# Designing a minibinder against a dihydroneopterin aldolase/epimerase

A surface with an exposed tryptophan and other greasy side chains, interleaved with glutamates, asparagines and loop backbone, poses an awkward chemical problem. A binder has to cover the nonpolar parts without leaving polar groups short of partners. Here that surface belonged to a dihydroneopterin aldolase/epimerase domain-containing protein from Rhodospirillales, and the binder was a 66-residue helical miniprotein. All structures and binding outcomes were computed, and none was measured.

Target sequence: MTEASSPTGLWDASRDYVRILLDNIRTEARVGLHPWEKFAEHPNPLRVRIELFAHSPRPETDAVFMDYDPLRAALKAWPTRPHTDLLETLAEELVALCFSLPRVEACRVSVQKTAIFNEIDAVGVELYRRRPEPLA

Starting binder: GFRELIDAMLEAPDRKLLSVADNLRVALEMYEAGDPEVSRANVEEVAERGQDALDAYRAEEARRRQ

Co-folded model of the target and the binder:
């Protein structure tokens, strides 16, 4: 392994770009495979990070407005979601919502449980996705 | 015991402690009911996590009061 951690990771930084960062988002959701997670009265605490990427955003009148309010709204509603088994499901939902923002060319999302194990500070998933190309 | 730990965690106004306490309560109830999906080791692991979380919370609370 030779790659150092960086904010852009797999993103193509060879051209001018913008990264919108929603960092260290604290929320909760009913998620997990253990029986005591499925029947718990209170959701699991989660930490979320979302990065939105686009090339060549110029500050002029061709404004690339990435309205991240839908992402915030979705995360605020997570505590009331019905149970799901996997963090990956939550992460994929966030990815889909990221691409509902028309100027987003790629995104990175991470979703972590923060209160599960003694010896592990957090366990979670991270997805990096480029906007799918249209088939036609 | 386990129930004393649950009660102690629920006394704190902390979302993480609330979550772990709830998990421990459910695991303990399932174990006591003889549910084959929950072993005594499972309950002990959740309890150990809860105790560690409670200890961390109390240490941070003590630091804030100084």
């Amino acid at each position: 392994m030779t790659e150092a951690s960086s904010p852009t990771g797999l993103w193509d930084a060879s051209r001018d770009y913008v990264r919108i960062l929603l960092d260290n988002i604290r929320t909760e959701a009913r998620v997990g495979l253990h029986p005591w997670e499925k029947f718990a009265e209170h959701p699991n605490p989660l930490r979320v990070r979302i990065e939105l990427f686009a090339h060549s955003p110029r500050p002029e009148t061709d404004a690339v407005f990435m309205d991240y309010d839908p992402l915030r709204a979705a995360l605020k509603a997570w505590p009331t979601r019905p149970h799901t088994d996997l963090l990956e499901t939550l992460a994929e939902e966030l990815v889909a919502l990221c691409f509902s923002l028309p100027r987003v060319e790629a995104c990175r999302v991470s979703v972590q449980k923060t209160a599960i194990f003694n010896e592990i500070d957090a366990v979670g998933v991270e997805l990096y996705r480029r906007r799918p190309e249209p088939l036609a | 015991g386990f129930r004393e730990l649950i009660d102690a965690m629920l006394e704190a106004p902390d979302r993480k402690l609330l979550s772990v306490a709830d998990n421990l309560r459910v695991a303990l109830e399932m174990y006591e009911a003889g549910d084959p999906e929950v072993s005594r080791a499972n309950v002990e692991e959740v309890a150990e996590r809860g105790q560690d979380a409670l200890d961390a919370y109390r240490a941070e609370e003590a630091r804030r009061r100084q």

Each step modified the current lead, the best design so far. Residues belong to the binder unless marked as the target's.

## Helix 2, the target's W36 and its neighbours

Step 1 combined S19H, N23I, V38M and E48T. S19 had hydrogen-bonded to target N44, N23 and V38 had rested on target W36, and E48 had no steady partner. The set made for a worse predicted binder. The model could not place it reliably, so there were no new contacts to interpret.

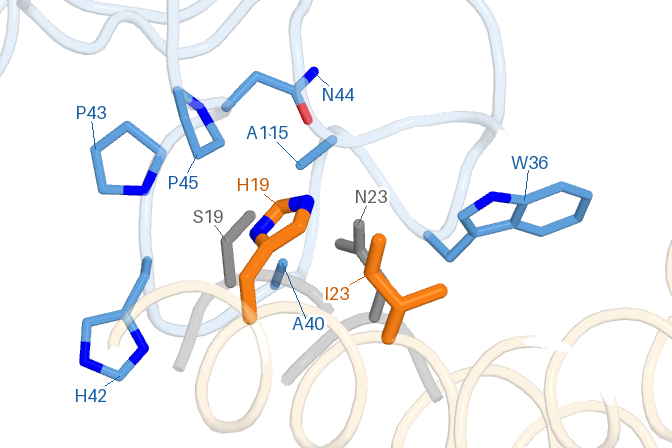
S19H and N23I near target W36, N44 and P45, with old side chains gray, new ones orange and target residues blue. These views use one predicted model apiece and draw its polar contacts as dashes; a bond that most other predictions lack is treated as absent in the text.

Step 2 tried L18A, S19Y, S39T and R49V. L18 had touched target H42, S19 target N44 and P45, and R49 target I116 and N118, while S39 was free. Together they were computed to be binding-neutral. Y19 spread across target H42 to P45 and A115, but A18 and V49 hardly reached the target, so gains and losses may have cancelled.

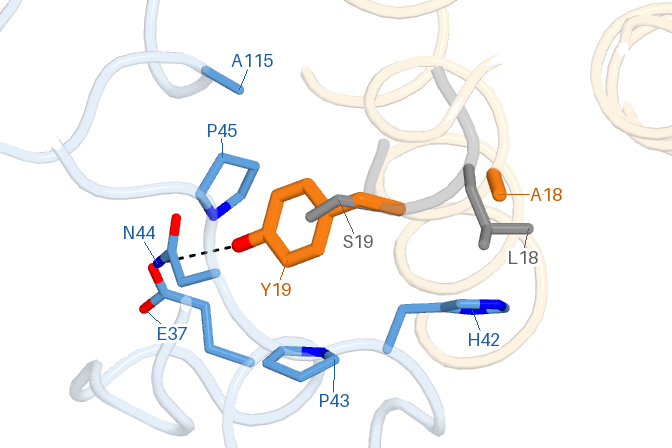
S19Y and L18A beside target H42, P43, N44, P45 and A115.

Step 3 made V26M, N42V, V46M and D52S. The first three positions had packed against target W36, and D52 had hydrogen-bonded to target N118. Versus the current lead, this variant was predicted to bind worse. No trustworthy pose emerged. Crowding around the tryptophan was one possible cause, though no substitution was isolated.

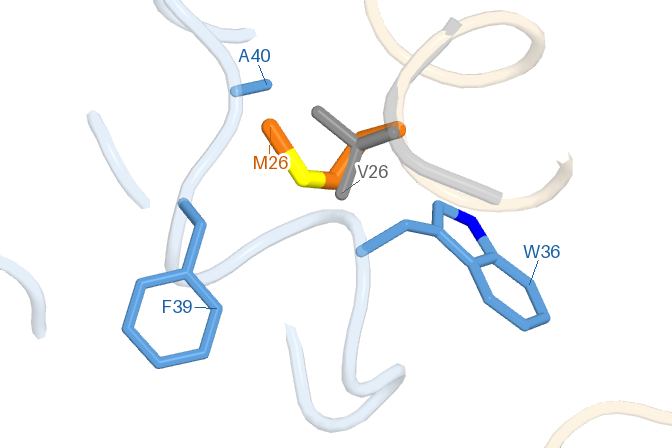
V26M with target W36, F39 and A40.

Step 4 was L18M alone, at the contact with target H42. The modelled interaction was essentially unaffected. Methionine leaned on the same histidine, apparently an even trade between similarly sized nonpolar side chains.

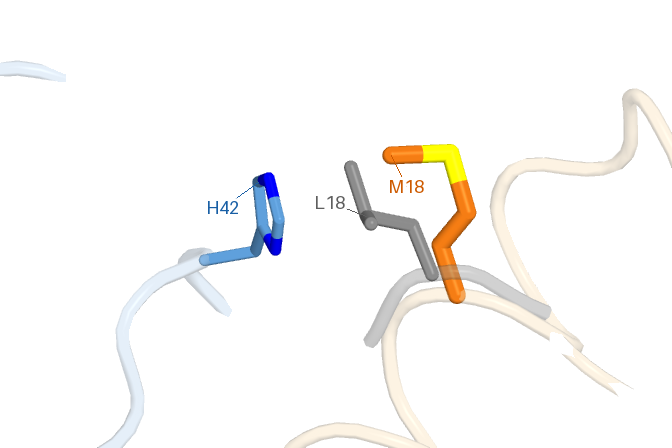
L18M next to target H42.

Step 5 was N23Q, lengthening an amide that had rested on target W36. It made for a better predicted binder and became the current lead. Q23 kept that packing and hydrogen-bonded to target N44, while S19 bonded to the backbone of target P43. The extra methylene probably let one side chain serve both an aromatic and a polar neighbour.

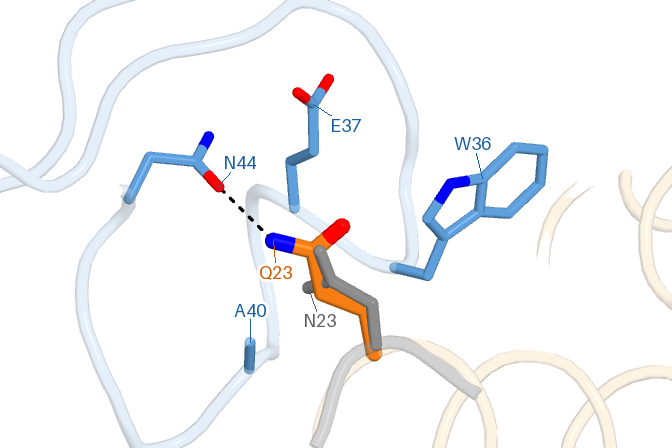
N23Q among target W36, E37, A40 and N44.

Step 6 combined L18Q, R25W, M30G and E48N. The old residues had contacted target H42, E41 (faintly), P35 and N118, respectively. This was a predicted loss for binding. W25 and G30 had no steady partners, and Q18 and N48 only grazed theirs. Lost packing and a helix-loosening glycine were plausible contributors.

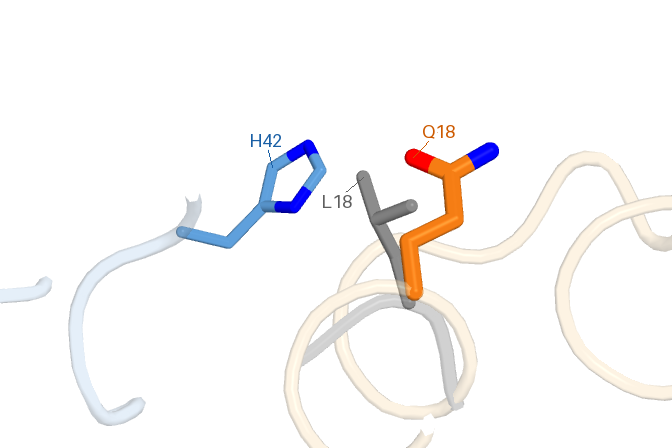
L18Q beside target H42.

## The target's two loops

Step 7 made S19M, V20H, N42D and A53L. S19 had contacted target P43 and P45, N42 had touched target W36, and V20 and A53 had no steady partners. The variant was computed to bind better than the current lead and replaced it.

M19 packed on target N44 and A115, and D42 stayed on target W36. H20 hydrogen-bonded to the backbone of target A115 and lay against target I116, while L53 reached target N118. Wider coverage of that loop probably helped, despite the loss of Q23's hydrogen bond, but no single substitution could be credited.

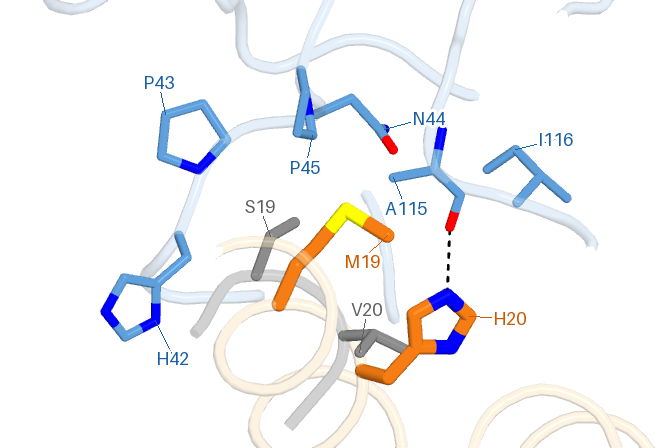
S19M and V20H with target N44, P45, A115 and I116.

Step 8 tried D22F, V26L, D52N and A56G. D22 had hydrogen-bonded to the backbone of target E41 and H42 and to the histidine itself. V26 had packed on target W36, F39 and A40, D52 had sat near target E119, and A56 had brushed target N118. The modelled interaction was strongly disfavoured.

F22 merely rested on target H42, and L26 lost target A40, although N52 gained hydrogen bonds to target N118 and E119. A carboxylate can accept hydrogen bonds from backbone amides and a phenyl ring cannot replace it, which made D22F the main suspect.

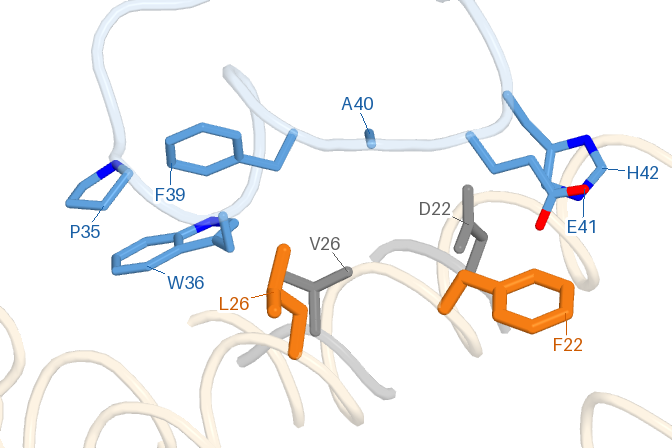
V26L and D22F against target W36, F39, A40, E41 and H42.

Step 9 was K16Q. The lysine had packed on target A115 and hydrogen-bonded to the backbone of target T114. The substitution made for a worse predicted binder. Q16 kept the packing but not the bond, and neighbouring contacts shifted. Losing a positive charge near this fairly acidic site may have mattered more than the bond itself.

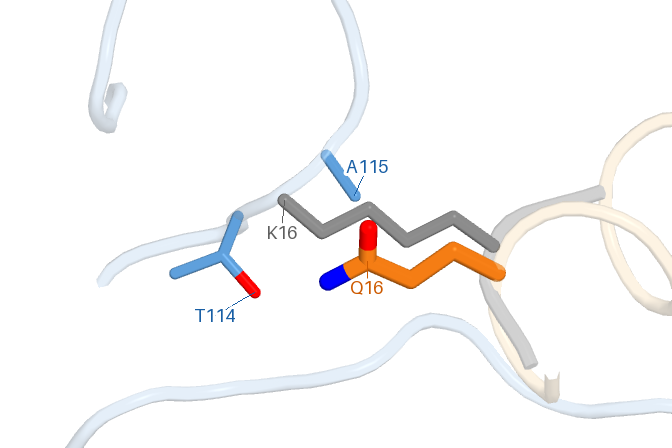
K16Q near target T114 and A115.

## The rim of the interface

Step 10 was E45F, at a helix 3 position with no steady target contact. It came out binding-neutral in the prediction and was not kept. F45 packed on target F117, but R15 left target P45 and K16 lost its backbone bond, perhaps offsetting the aromatic contact.

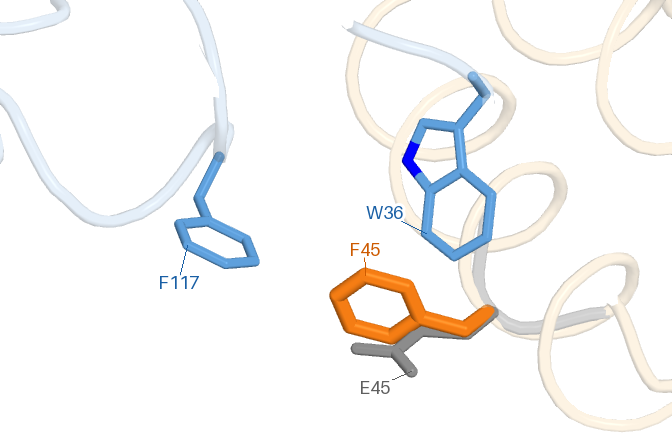
E45F with target W36 and F117.

Step 11 was L18G, where leucine had by now only grazed target H42. The variant was expected to bind worse than the current lead. Glycine's contact was similarly faint, so the likelier cost was a less stable helix 2.

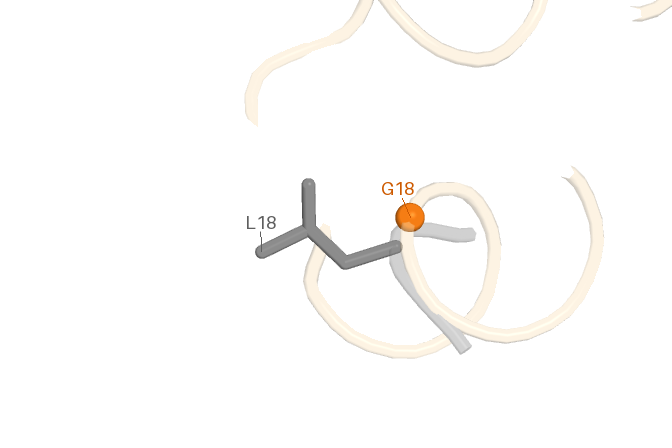
L18G, with no target residue close enough to be drawn.

Step 12 combined A8Q, E37R and S39T. Of the old residues, only E37 had brushed the target, at P35. The computed interaction was about unchanged. R37 skimmed target P35 and F39 and the others stayed clear, suggesting that these positions were too peripheral to matter much.

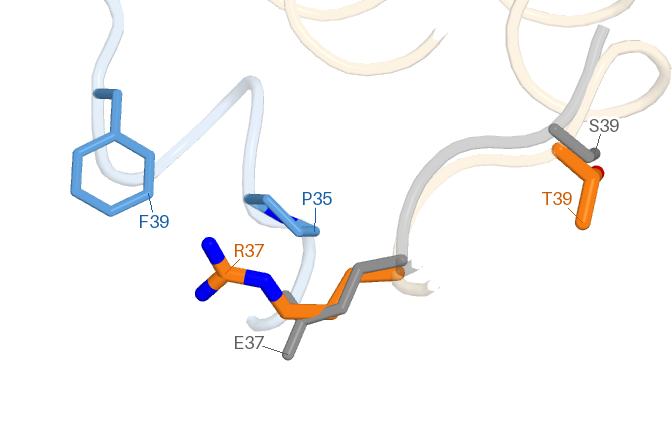
E37R and S39T near target P35 and F39.

## The binding faces of helices 2 and 3

Step 13 made R15E, M19Y, H20Y and D42E. R15 had formed a salt bridge with target E28, M19 had touched target N44 and A115, H20 target A115 and I116, and D42 target W36. The set made for a far worse predicted binder.

Both tyrosines found hydrogen bonds, Y19 to target N44 and Y20 to the backbone of target I116, and E42 stayed on the tryptophan. The salt bridge vanished, however. Placing an acid opposite target E28 was the likeliest cause, though it was not tested alone.

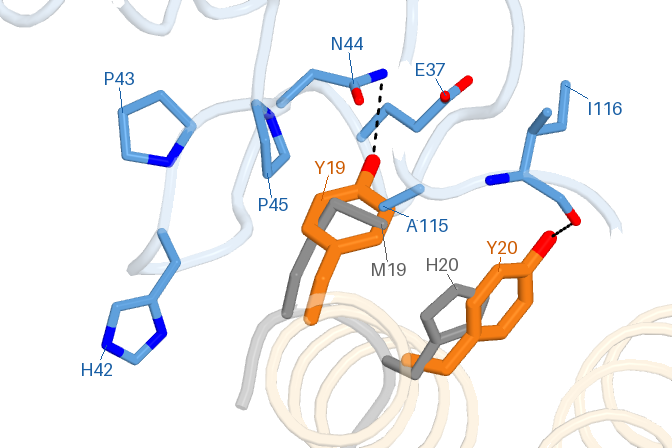
M19Y and H20Y with target P43, N44, P45, A115 and I116.

Step 14 tried D22L, E37K, V46A and A56L. D22 had bonded to target E41 and H42, V46 had packed on target W36, and E37 and A56 had grazed target P35 and N118, respectively. This was a large predicted loss for binding. No reliable pose remained. As in step 8, a nonpolar residue had replaced D22, although shrinking V46 could also have hurt.

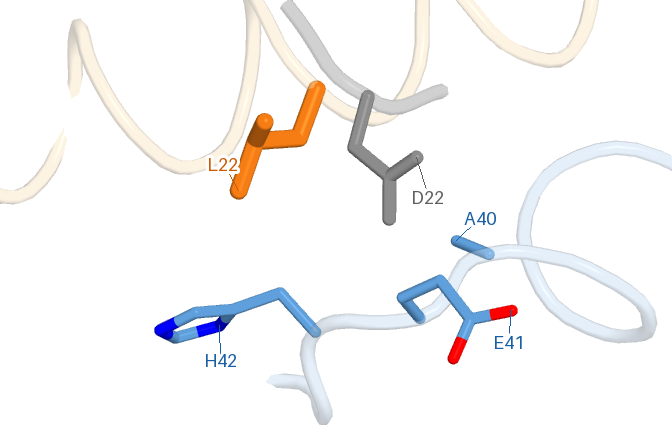
D22L beside target A40, E41 and H42.

Step 15 combined L17F, E29D and E45F, all at positions without steady target contacts. The variant was predicted to bind better than the current lead and was carried forward.

F45 again met target F117, and Q23 regained its bond to target N44, while F17 and D29 stayed off the target. K16's backbone bond disappeared, so it was evidently dispensable. Since E45F alone had been neutral, the other substitutions may have acted indirectly, but the contacts did not explain how.

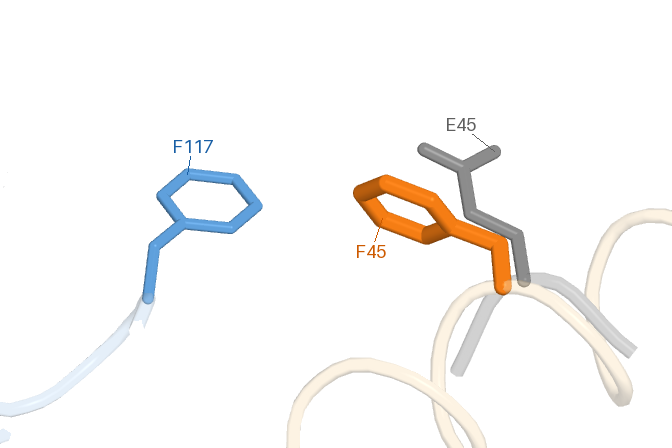
E45F next to target F117.

Step 16 made L18A, Q23N and D42E. L18 had touched target H42, Q23 target W36 and N44, and D42 target W36. Under this variant, the modelled interaction was disfavoured. All three kept their packing, but N23 no longer bonded to target N44. That mirrored step 5 and pointed to the shorter amide, without excluding the other substitutions.

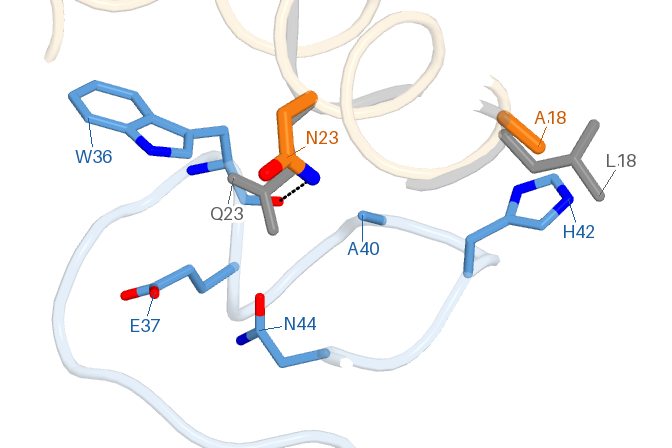
Q23N and L18A with target W36, H42 and N44.

Step 17 was L18K, again at the contact with target H42. It made for a practically unchanged predicted binder. Lysine also packed on the histidine, presumably through its aliphatic stem.

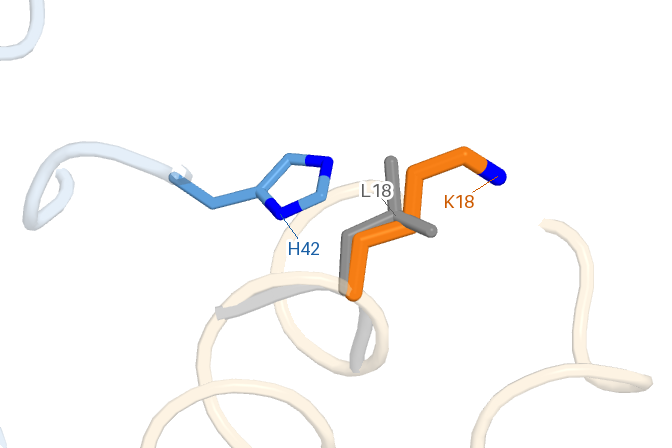
L18K beside target H42.

## The whole interface

The best design came from step 15 and carried L17F, S19M, V20H, N23Q, E29D, N42D, E45F and A53L. It was predicted to bind far better than the starting design, with a confidently modelled interface.

Final binder: GFRELIDAMLEAPDRKFLMHADQLRVALDMYEAGDPEVSRADVEFVAERGQDLLDAYRAEEARRRQ

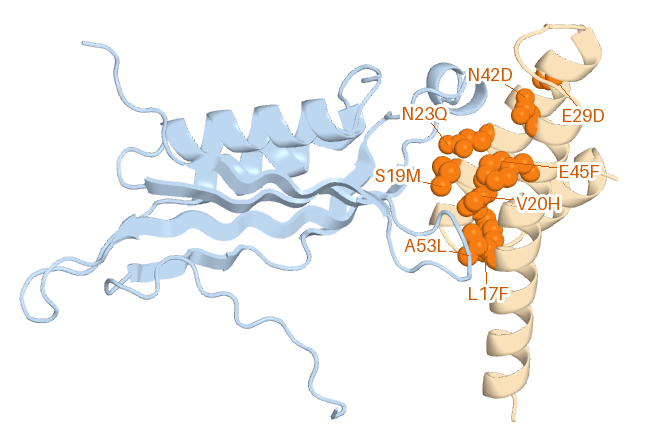
The final complex, with the target pale blue, the binder pale orange and side chains that differ from the start as orange spheres.

The predictions favoured a snug pocket for target W36, lined by Q23, V26, A27, V38, D42 and V46, with M30 covering target P35 and F39. Single substitutions supported glutamine over asparagine at 23 and lysine over glutamine at 16. Evidence from combined substitutions favoured keeping D22 to accept hydrogen bonds from the target's E41 and H42, and R15 to pair with target E28.

The best model also placed M19 on target P45 and covered the target's A115 to N118 loop with H20, F45, R49 and L53, though their individual worth was unresolved. Position 18 accepted leucine, methionine or lysine. The predictions argued against glycine there and, less directly, against nonpolar residues at 22, an acid at 15 and reshaping several contacts to target W36 at once.